Recognition of a bacterial DUF2283 protein by an antibody Fv

A helical glutamate, set among three aspartates, marks the binding site on this bacterial DUF2283 domain-containing protein. Beside that acidic cluster lie strands bearing a tyrosine and several aliphatic side chains, along with a basic patch of arginine and lysine. Every structure and binding effect described here was computed, not measured.

Target sequence: MVLADIQEYLKLIPAVNRSPQHAVWLTYDDEADALYVNFKKPSYATDSEMTDDDVIVRYEGEEVIGFTVLRASKRVKKSA

Starting Fv: VH: QITLKESGPTLVKPTQTLTLTCTVSGFSGPIGNIHWIRQPPGKALEWLGVILLLGDKVYNAAFMSRLTITKDNSKNQVVLTMNNMDPVDTATYYCARIRMRRNKLRYWGQGTLVTVSS VL: DIQMTQSPSSLSASVGDRVTITCKASQDIDDDLAWYQQKPGKAPKLLIYDATSRYTGVPDRFSGSGYGTDFTFTISSLQPEDIATYFCQQLDSYPLTFGQGTKLEIK

Backbone model:
């Protein structure tokens, strides 16, 4: 990781600062082009649903415990 | 080298449930990004769905009411279940590992023909 | 869903001919397009990925071009072993979709 890479991670600050979540785990699966976002570990989903924007939302009961962004690389080509 | 092999029944009666297993060899670690695709005789390929690395699934809306994809990492297996089979579901069924971005690597199983008839 | 319209559905050509097959996507898929060769009773074999890149071990006579919605697959000099069905696949978005195929025969 070089210093320029750190600057890209600073772009997370606005989202983290506004979030009520205490922790966020991010995993990017390059092969599937999927970004996994989890707010809880361990993550034991009891239900999930796909949104119209190709996001899979995971629930434990009524609590959102994470989501998966499909076609993740396509989402950044129009905005930074 | 990763290889995929489909296994299961080759003859299913109408209304029965089809269960096919994709066994992944030559790979260590959690299994993911395994797609199921079928090809009716003489027709185009149809994508059925995918199971992702952490267990999330995406199904083709045309099949989602009767389709389930699961996996067992300890057995290196991905399982397709399709309920209420009909003669129009007669097809060769493939499992495949498909890279969605920079898709230069692609692994297909040999396929298994499933005939649905009385 | 993204429809892939492939043409022609069948094609007959002589050894040495230049063969051209097209796929049109119903919406912009960038370069997320693959071309496959499929022989009877066999699984599809990847020839071209990212619209223009030849897969490892694929002969130079096979090529692809296009970006966005209009894609072309070319065999520069047809060989007897090229008898097969060829089809495209888009990988831009789910559900993944395929062209209906072009059956290529030798005259």
């Amino acid at each position: 990781m070089v210093l320029a890479d750190i600057q890209e991670y600073l772009k997370l600050i606005p989202a983290v600062n506004r979030s009520p979540q205490h922790a966020v785990w991010l995993t990017y699966d390059d092969e599937a082009d999927a970004l996994y976002v989890n707010f809880k570990k361990p993550s034991y989903a009891t239900d999930s649903e796909m949104t119209d924007d190709d996001v899979i939302v995971r629930y434990e009961g009524e609590e959102v415990i994470g989501f998966t962004v499909l076609r993740a690389s396509k989402r950044v080509k129009k905005s930074a | 080298q990763i290889t995929l092999k489909e296994s299961g029944p080759t003859l299913v009666k109408p209304t029965q449930t089809l269960t096919l297993t994709c066994t992944v060899s030559g790979f260590s670690g959690p299994i993911g990004n395994i797609h199921w695709i079928r090809q009716p005789p003489g027709k185009a390929l149809e994508w059925l769905g995918v199971i992702l690395l952490l267990g999330d699934k995406v199904y083709n809306a045309a099949f989602m009411s009767r389709l389930t994809i699961t996996k067992d990492n300890s057995k290196n297996q991905v399982v397709l279940t399709m309920n209420n089979m009909d003669p129009v579901d007669t097809a060769t069924y493939y499992c495949a590992r498909i890279r969605m971005r920079r898709n230069k690597l692609r692994y297909w199983g040999q396929g298994t023909l499933v005939t649905v008839s009385s | 869903d993204i429809q892939m319209t492939q043409s022609p559905s069948s094609l007959s050509a002589s050894v040495g001919d230049r063969v051209t097959i097209t796929c049109k996507a119903s919406q912009d898929i960038d370069d997320d397009l693959a071309w496959y060769q499929q022989k009877p009773g066999k699984a599809p074999k990847l020839l071209i990925y990212d619209a223009t890149s030849r897969y490892t071990g694929v002969p130079d006579r096979f090529s692809g071009s296009g970006y966005g919605t209009d894609f072309t697959f070319t065999i520069s000099s047809l060989q007897p072993e090229d008898i097969a069905t060829y089809f495209c696949q888009q990988l831009d978005s789910y559900p993944l979709t395929f062209g209906q195929g072009t059956k290529l025969e030798i005259k």

Binder residues carry H: or L: for the heavy or light chain, and target residues have no prefix. Numbering is sequential along each chain rather than following an antibody scheme. Each round edited the parent, meaning the best design so far.

In the starting model, three CDR-H3 arginines paired with D30 and E31. CDR-H2 lay against the strand residues Y36, M50, I56, R58 and T68, while three light-chain aspartates converged on K74.

The bottom line on round 1, H:D56A/H:I98P/L:D32G, was that predicted binding hardly changed. In CDR-H2, H:A56 still packed against I56 but lacked the aspartate's salt bridge to R58 and hydrogen bond to T68. Glycine in CDR-L1 removed a salt bridge to K74, while proline in CDR-H3 settled against E31, which the isoleucine had only grazed. Gains may have offset losses, and the parent was kept.

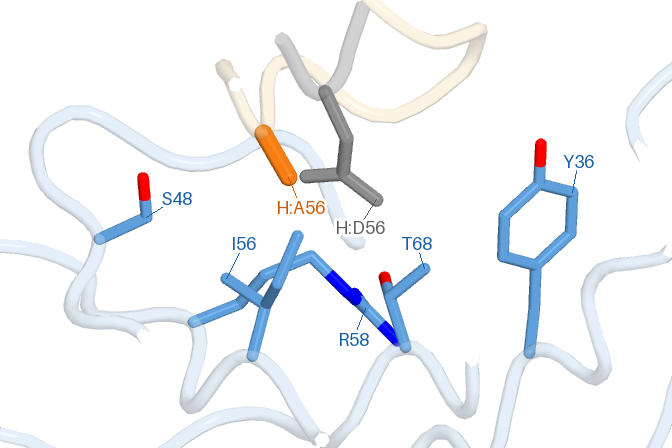
H:D56A near target I56, R58 and T68, with the old side chain gray, the new one orange and target residues blue. These views use one predicted model apiece and draw its polar contacts as dashes; the text goes by what most predictions agree on, which may be fewer bonds.

In this binder, round 2's H:D56W/H:M100L reduced predicted binding and was discarded. The parent had held R58 through H:D56, and E31 and A32 through H:M100 in CDR-H3. The variant could not be placed reliably, so crowding by the bulky tryptophan is only a conjecture.

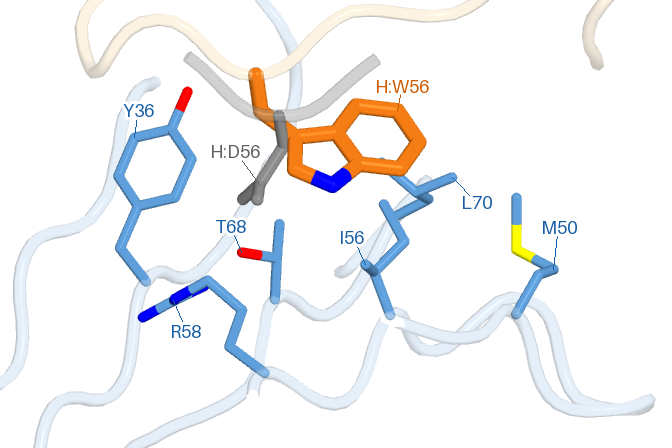
H:D56W with target Y36, I56, R58 and T68.

Round 3 tried H:D56L/H:R99G/L:D92E; modelled binding held steady, and the parent stayed. H:L56 traded polar bonds for packing against Y36, I56 and T68, suggesting that this surface also accepts a nonpolar partner. Glycine in CDR-H3 gave up a salt bridge to D30. In CDR-L3, L:E92 preserved the charge pair with K74 and added a backbone hydrogen bond to R71.

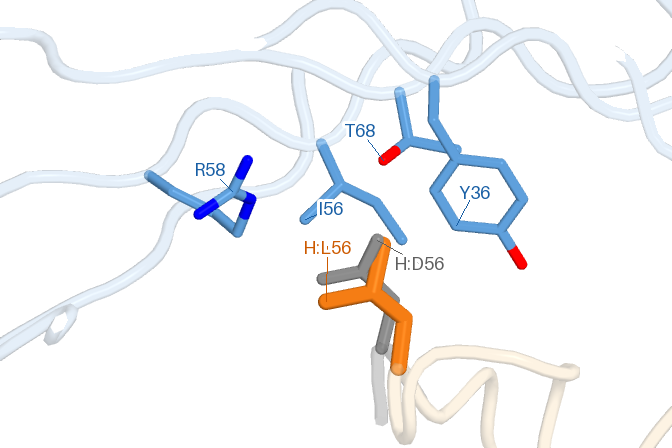
H:D56L among target Y36, I56, R58 and T68.

The outcome of round 4, H:D56M/H:R101H/L:D92Y, was a complex of about the same predicted stability. Methionine rested against I56 and R58. Histidine in CDR-H3 exchanged the arginine's bonds to Y28 and D30 for a hydrogen bond to S73. L:Y92 lay against K74, which lost two of its three salt bridges, so the full set appeared dispensable here. None of these edits was retained.

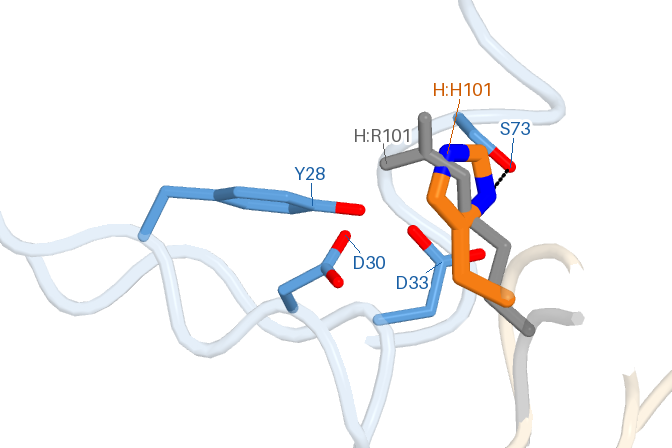
H:R101H beside target Y28, D30, D33 and S73.

For round 5, H:R97N/H:M100A/L:Y94M, the verdict was again little change in predicted binding, and the parent stood. In CDR-H3, H:N97 hydrogen-bonded to E31, whose salt bridge passed to H:R99. H:A100 kept both the A32 contact and the backbone bond to E31, which needs no long side chain. Methionine in CDR-L3 lost most of the tyrosine's contact with L70.

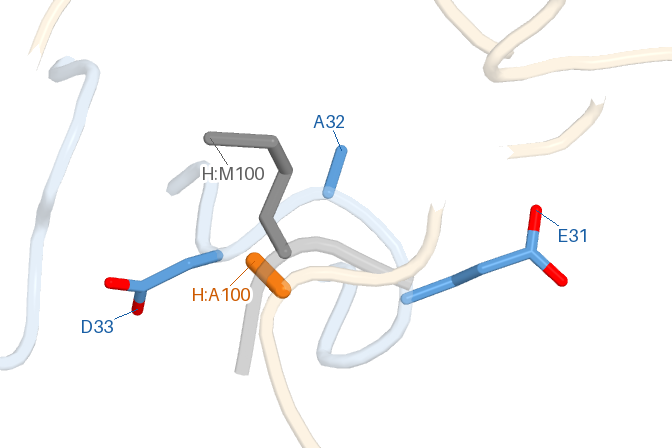
H:M100A next to target E31, A32 and D33.

In round 6, H:L52T/L:D92T weakened computed binding and was dropped. In the parent, H:L52 of CDR-H2 had lightly touched A32, Y36, T68 and L70, and L:D92 had paired with K74. A smaller, polar residue may suit the leucine's largely nonpolar surroundings poorly, but no dependable structure emerged to show this.

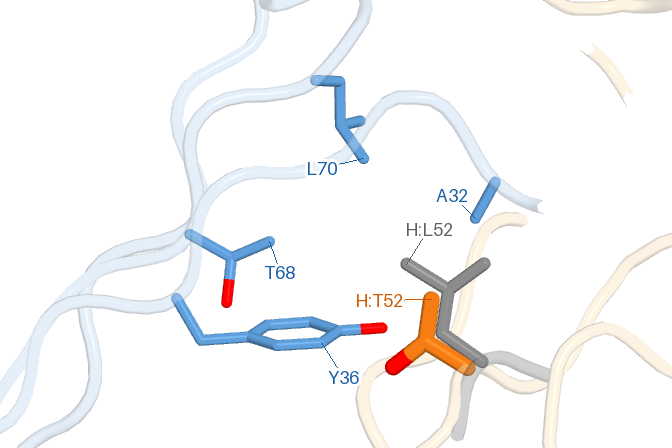
H:L52T with target A32, Y36, T68 and L70.

Round 7 tried H:D56G/H:L105E/L:L91Y; binding rose, according to the model, and this design became the parent. Glycine surrendered the bonds to R58 and T68. Neither H:105 in CDR-H3 nor L:91 in CDR-L3 made lasting target contact before or after. Elsewhere, H:L53 exchanged a backbone bond to Y36 for packing, H:L54 reached R58, and L:D92 gained a salt bridge to R71. The loops may have resettled, since contacts at the edited positions did not explain the gain.

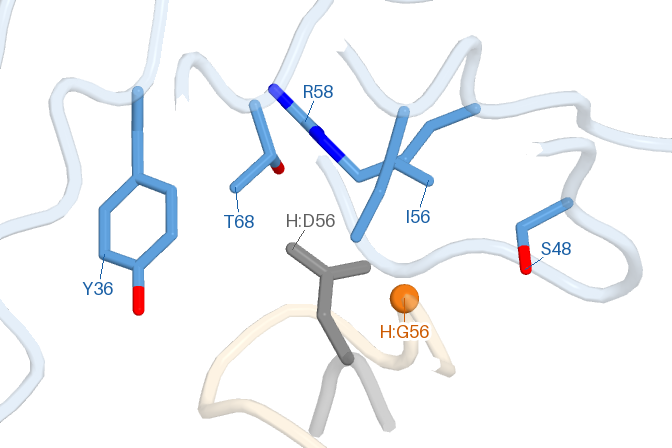
H:D56G near target S48, I56, R58 and T68.

The result of round 8, H:L53F/H:K57A/L:D92W, was a less stable predicted complex, so the parent remained. In CDR-H2, phenylalanine kept contact with Y36, and the removed lysine had only brushed S48 and I56. Tryptophan leaned on K74 but lost the aspartate's bonds to both R71 and K74, and the L:D30 salt bridge to K74 also disappeared. A looser hold on this basic patch is a plausible cause.

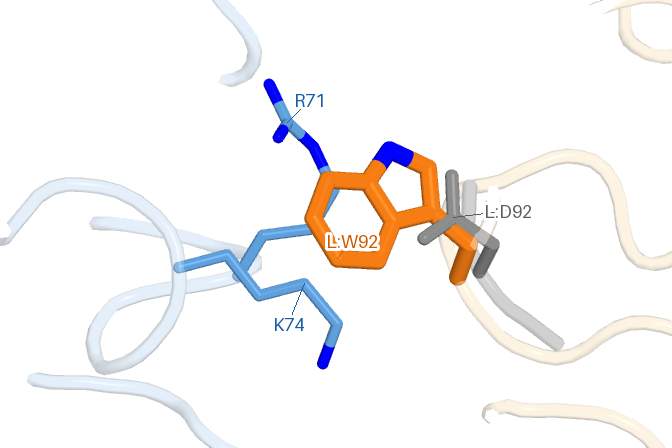
L:D92W beside target R71 and K74.

On balance, round 9's H:R101E/L:S93N left predicted binding about the same and was not adopted. Glutamate lost the arginine's contacts with Y28 and S73 but stayed against D33, while L:N93 in CDR-L3 touched R71 as serine had. Tolerance of a charge reversal beside the acidic cluster suggested that H:101 need not be positive.

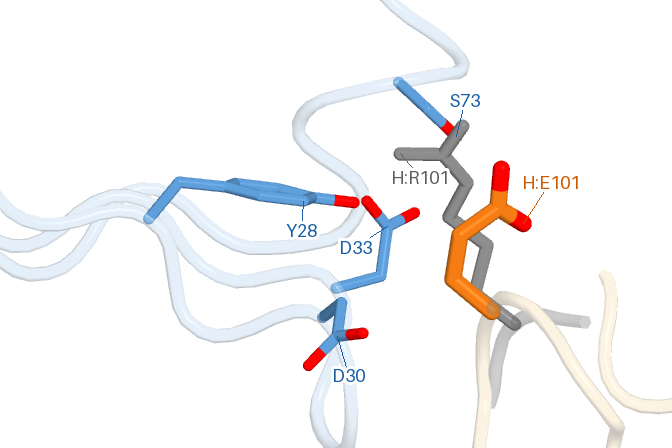
H:R101E with target Y28, D30, D33 and S73.

In this binder, round 10's H:R99P/H:R101N boosted predicted binding, and both edits were carried forward. Proline gave up the D30 salt bridge and scarcely reached E31. Asparagine left Y28, D33 and S73 to pack against D30 and E31, hydrogen-bonding to both the backbone and side chain of D30. The short amide may have fitted the cluster closely while proline restrained the loop, although their contributions were not separated.

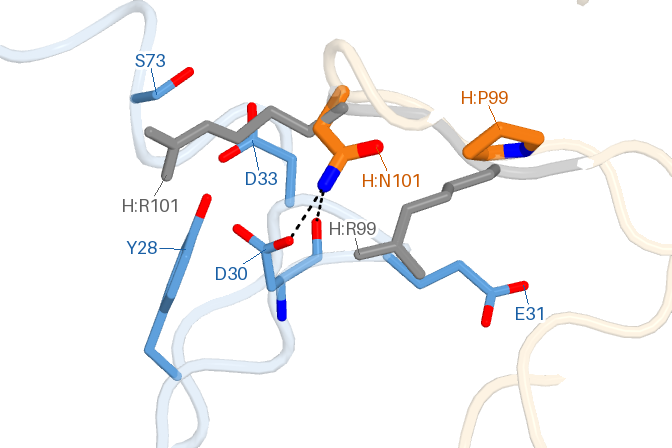
H:R99P/H:R101N near target Y28, D30, E31 and D33.

Round 11 tried H:L53H/L:D92N/L:S93D; computed binding stayed level, and the parent was kept. Histidine packed against Y36 as leucine had. L:N92 lost both salt bridges but still hydrogen-bonded to R71. L:D93 formed its own salt bridge to R71, perhaps compensating, though it also approached the like-charged D54.

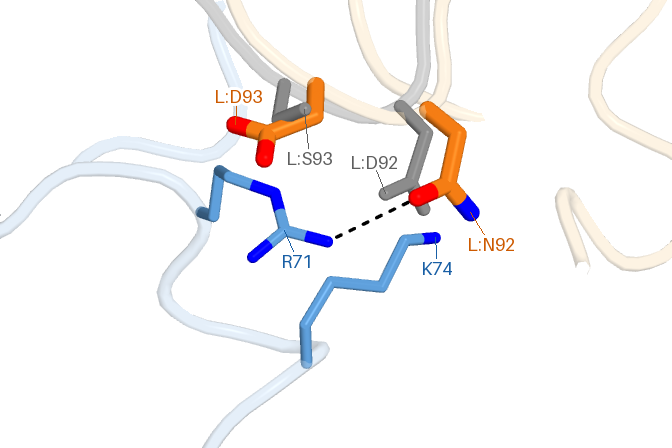
L:D92N/L:S93D with target R71 and K74.

The outcome of round 12, H:N33Y/L:Y94F, was a large predicted destabilization, and the edits were discarded. In CDR-H1, tyrosine still touched E31 and A32 but lost the asparagine's hydrogen bond to E31. L:F94 stayed against L70. These modest changes did not explain so large a fall, though a bulky ring at H:33 or the missing hydroxyl at L:94 could have contributed.

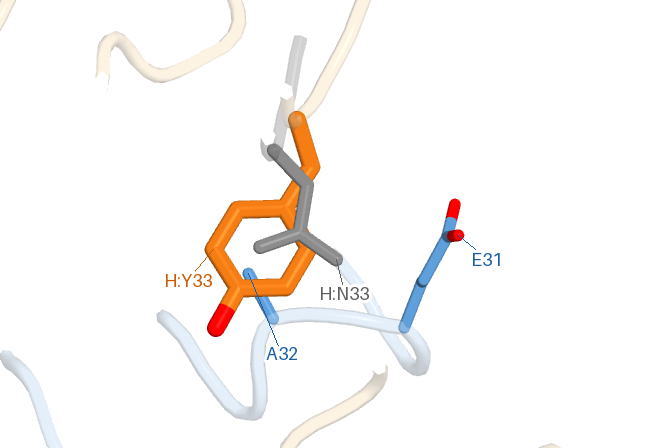
H:N33Y next to target E31 and A32.

The verdict on round 13, H:L52W/H:L54V/H:G55S, was far poorer predicted binding, and the parent stood. No trustworthy binding geometry emerged for this altered CDR-H2. Tryptophan may have overfilled the space near Y36 and L70, valine may have fallen short of the leucine's contacts with Y36 and R58, or serine may have restricted the backbone near S48.

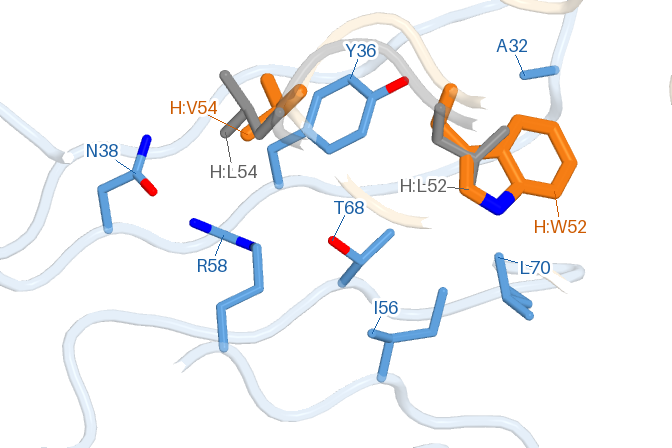
H:L52W/H:L54V among target A32, Y36, R58, T68 and L70.

In round 14, H:N33L/H:G56D strengthened predicted binding and gave a new parent. Leucine packed against E31 and A32 without the asparagine's hydrogen bond, and H:N103 in CDR-H3 now supplied one to E31. The restored aspartate recovered its contacts with I56, R58 and T68, while H:L52 closed against Y36. Either edit could have driven the gain, and the reversion cautions against crediting glycine for round 7.

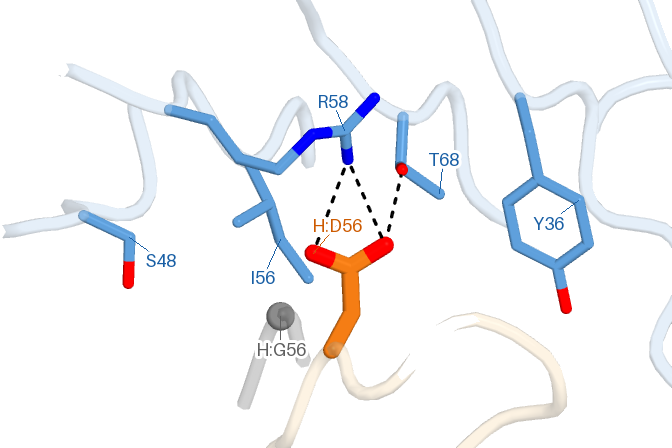
H:G56D beside target Y36, I56, R58 and T68.

Round 15 tried H:V58I/H:N101R; modelled binding held steady, and neither edit was kept. Isoleucine in CDR-H2 packed against M50, I56 and L70, which valine had only skimmed. Arginine returned to Y28, D33 and S73 but lost the hydrogen bond to the D30 backbone. The changes may have cancelled, or each may have mattered little.

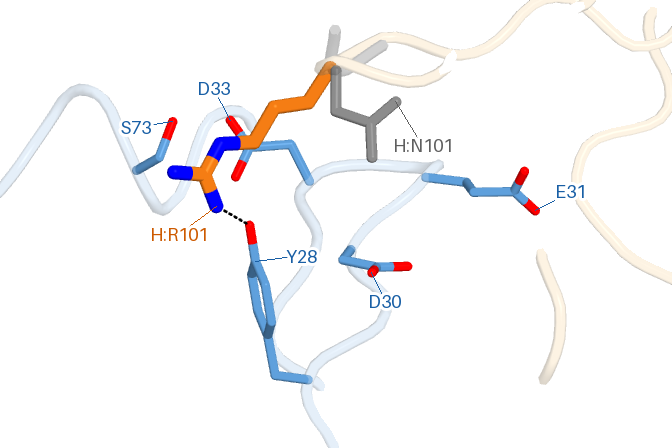
H:N101R with target Y28, D30, E31, D33 and S73.

The best design came from round 14. It carried H:N33L/H:R99P/H:R101N/H:L105E/L:L91Y and was predicted to bind far better than the start, with moderate confidence in the modelled interface.

Final Fv: VH: QITLKESGPTLVKPTQTLTLTCTVSGFSGPIGLIHWIRQPPGKALEWLGVILLLGDKVYNAAFMSRLTITKDNSKNQVVLTMNNMDPVDTATYYCARIPMNRNKERYWGQGTLVTVSS VL: DIQMTQSPSSLSASVGDRVTITCKASQDIDDDLAWYQQKPGKAPKLLIYDATSRYTGVPDRFSGSGYGTDFTFTISSLQPEDIATYFCQQYDSYPLTFGQGTKLEIK

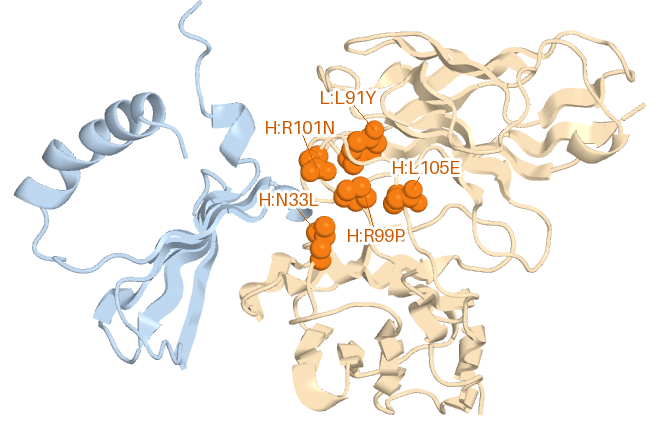
The final complex, with the target pale blue, the binder pale orange and side chains that differ from the start as orange spheres.

At the acidic cluster, the predictions favored close packing and hydrogen bonding, with only one salt bridge in the best design, from H:R97 to E31. Around it, the H:M100 backbone and asparagines at H:101 and H:103 bonded to D30 and E31, and leucine at H:33 covered E31 and A32. On the strands, they favored leucines at H:52 to H:54 around Y36, tyrosine at L:94 against L70, and aspartate at H:56 facing R58 and T68, although several nonaromatic residues were tolerated there. At the basic patch, they favored carboxylates at L:30, L:32 and L:92 around K74, with polar contact to R71 preserved.

The predictions disfavored designs that replaced H:L52, or that placed tyrosine at H:33 or tryptophan at H:56 or L:92. Because every edit was made alongside others, these preferences remain inferences from combinations.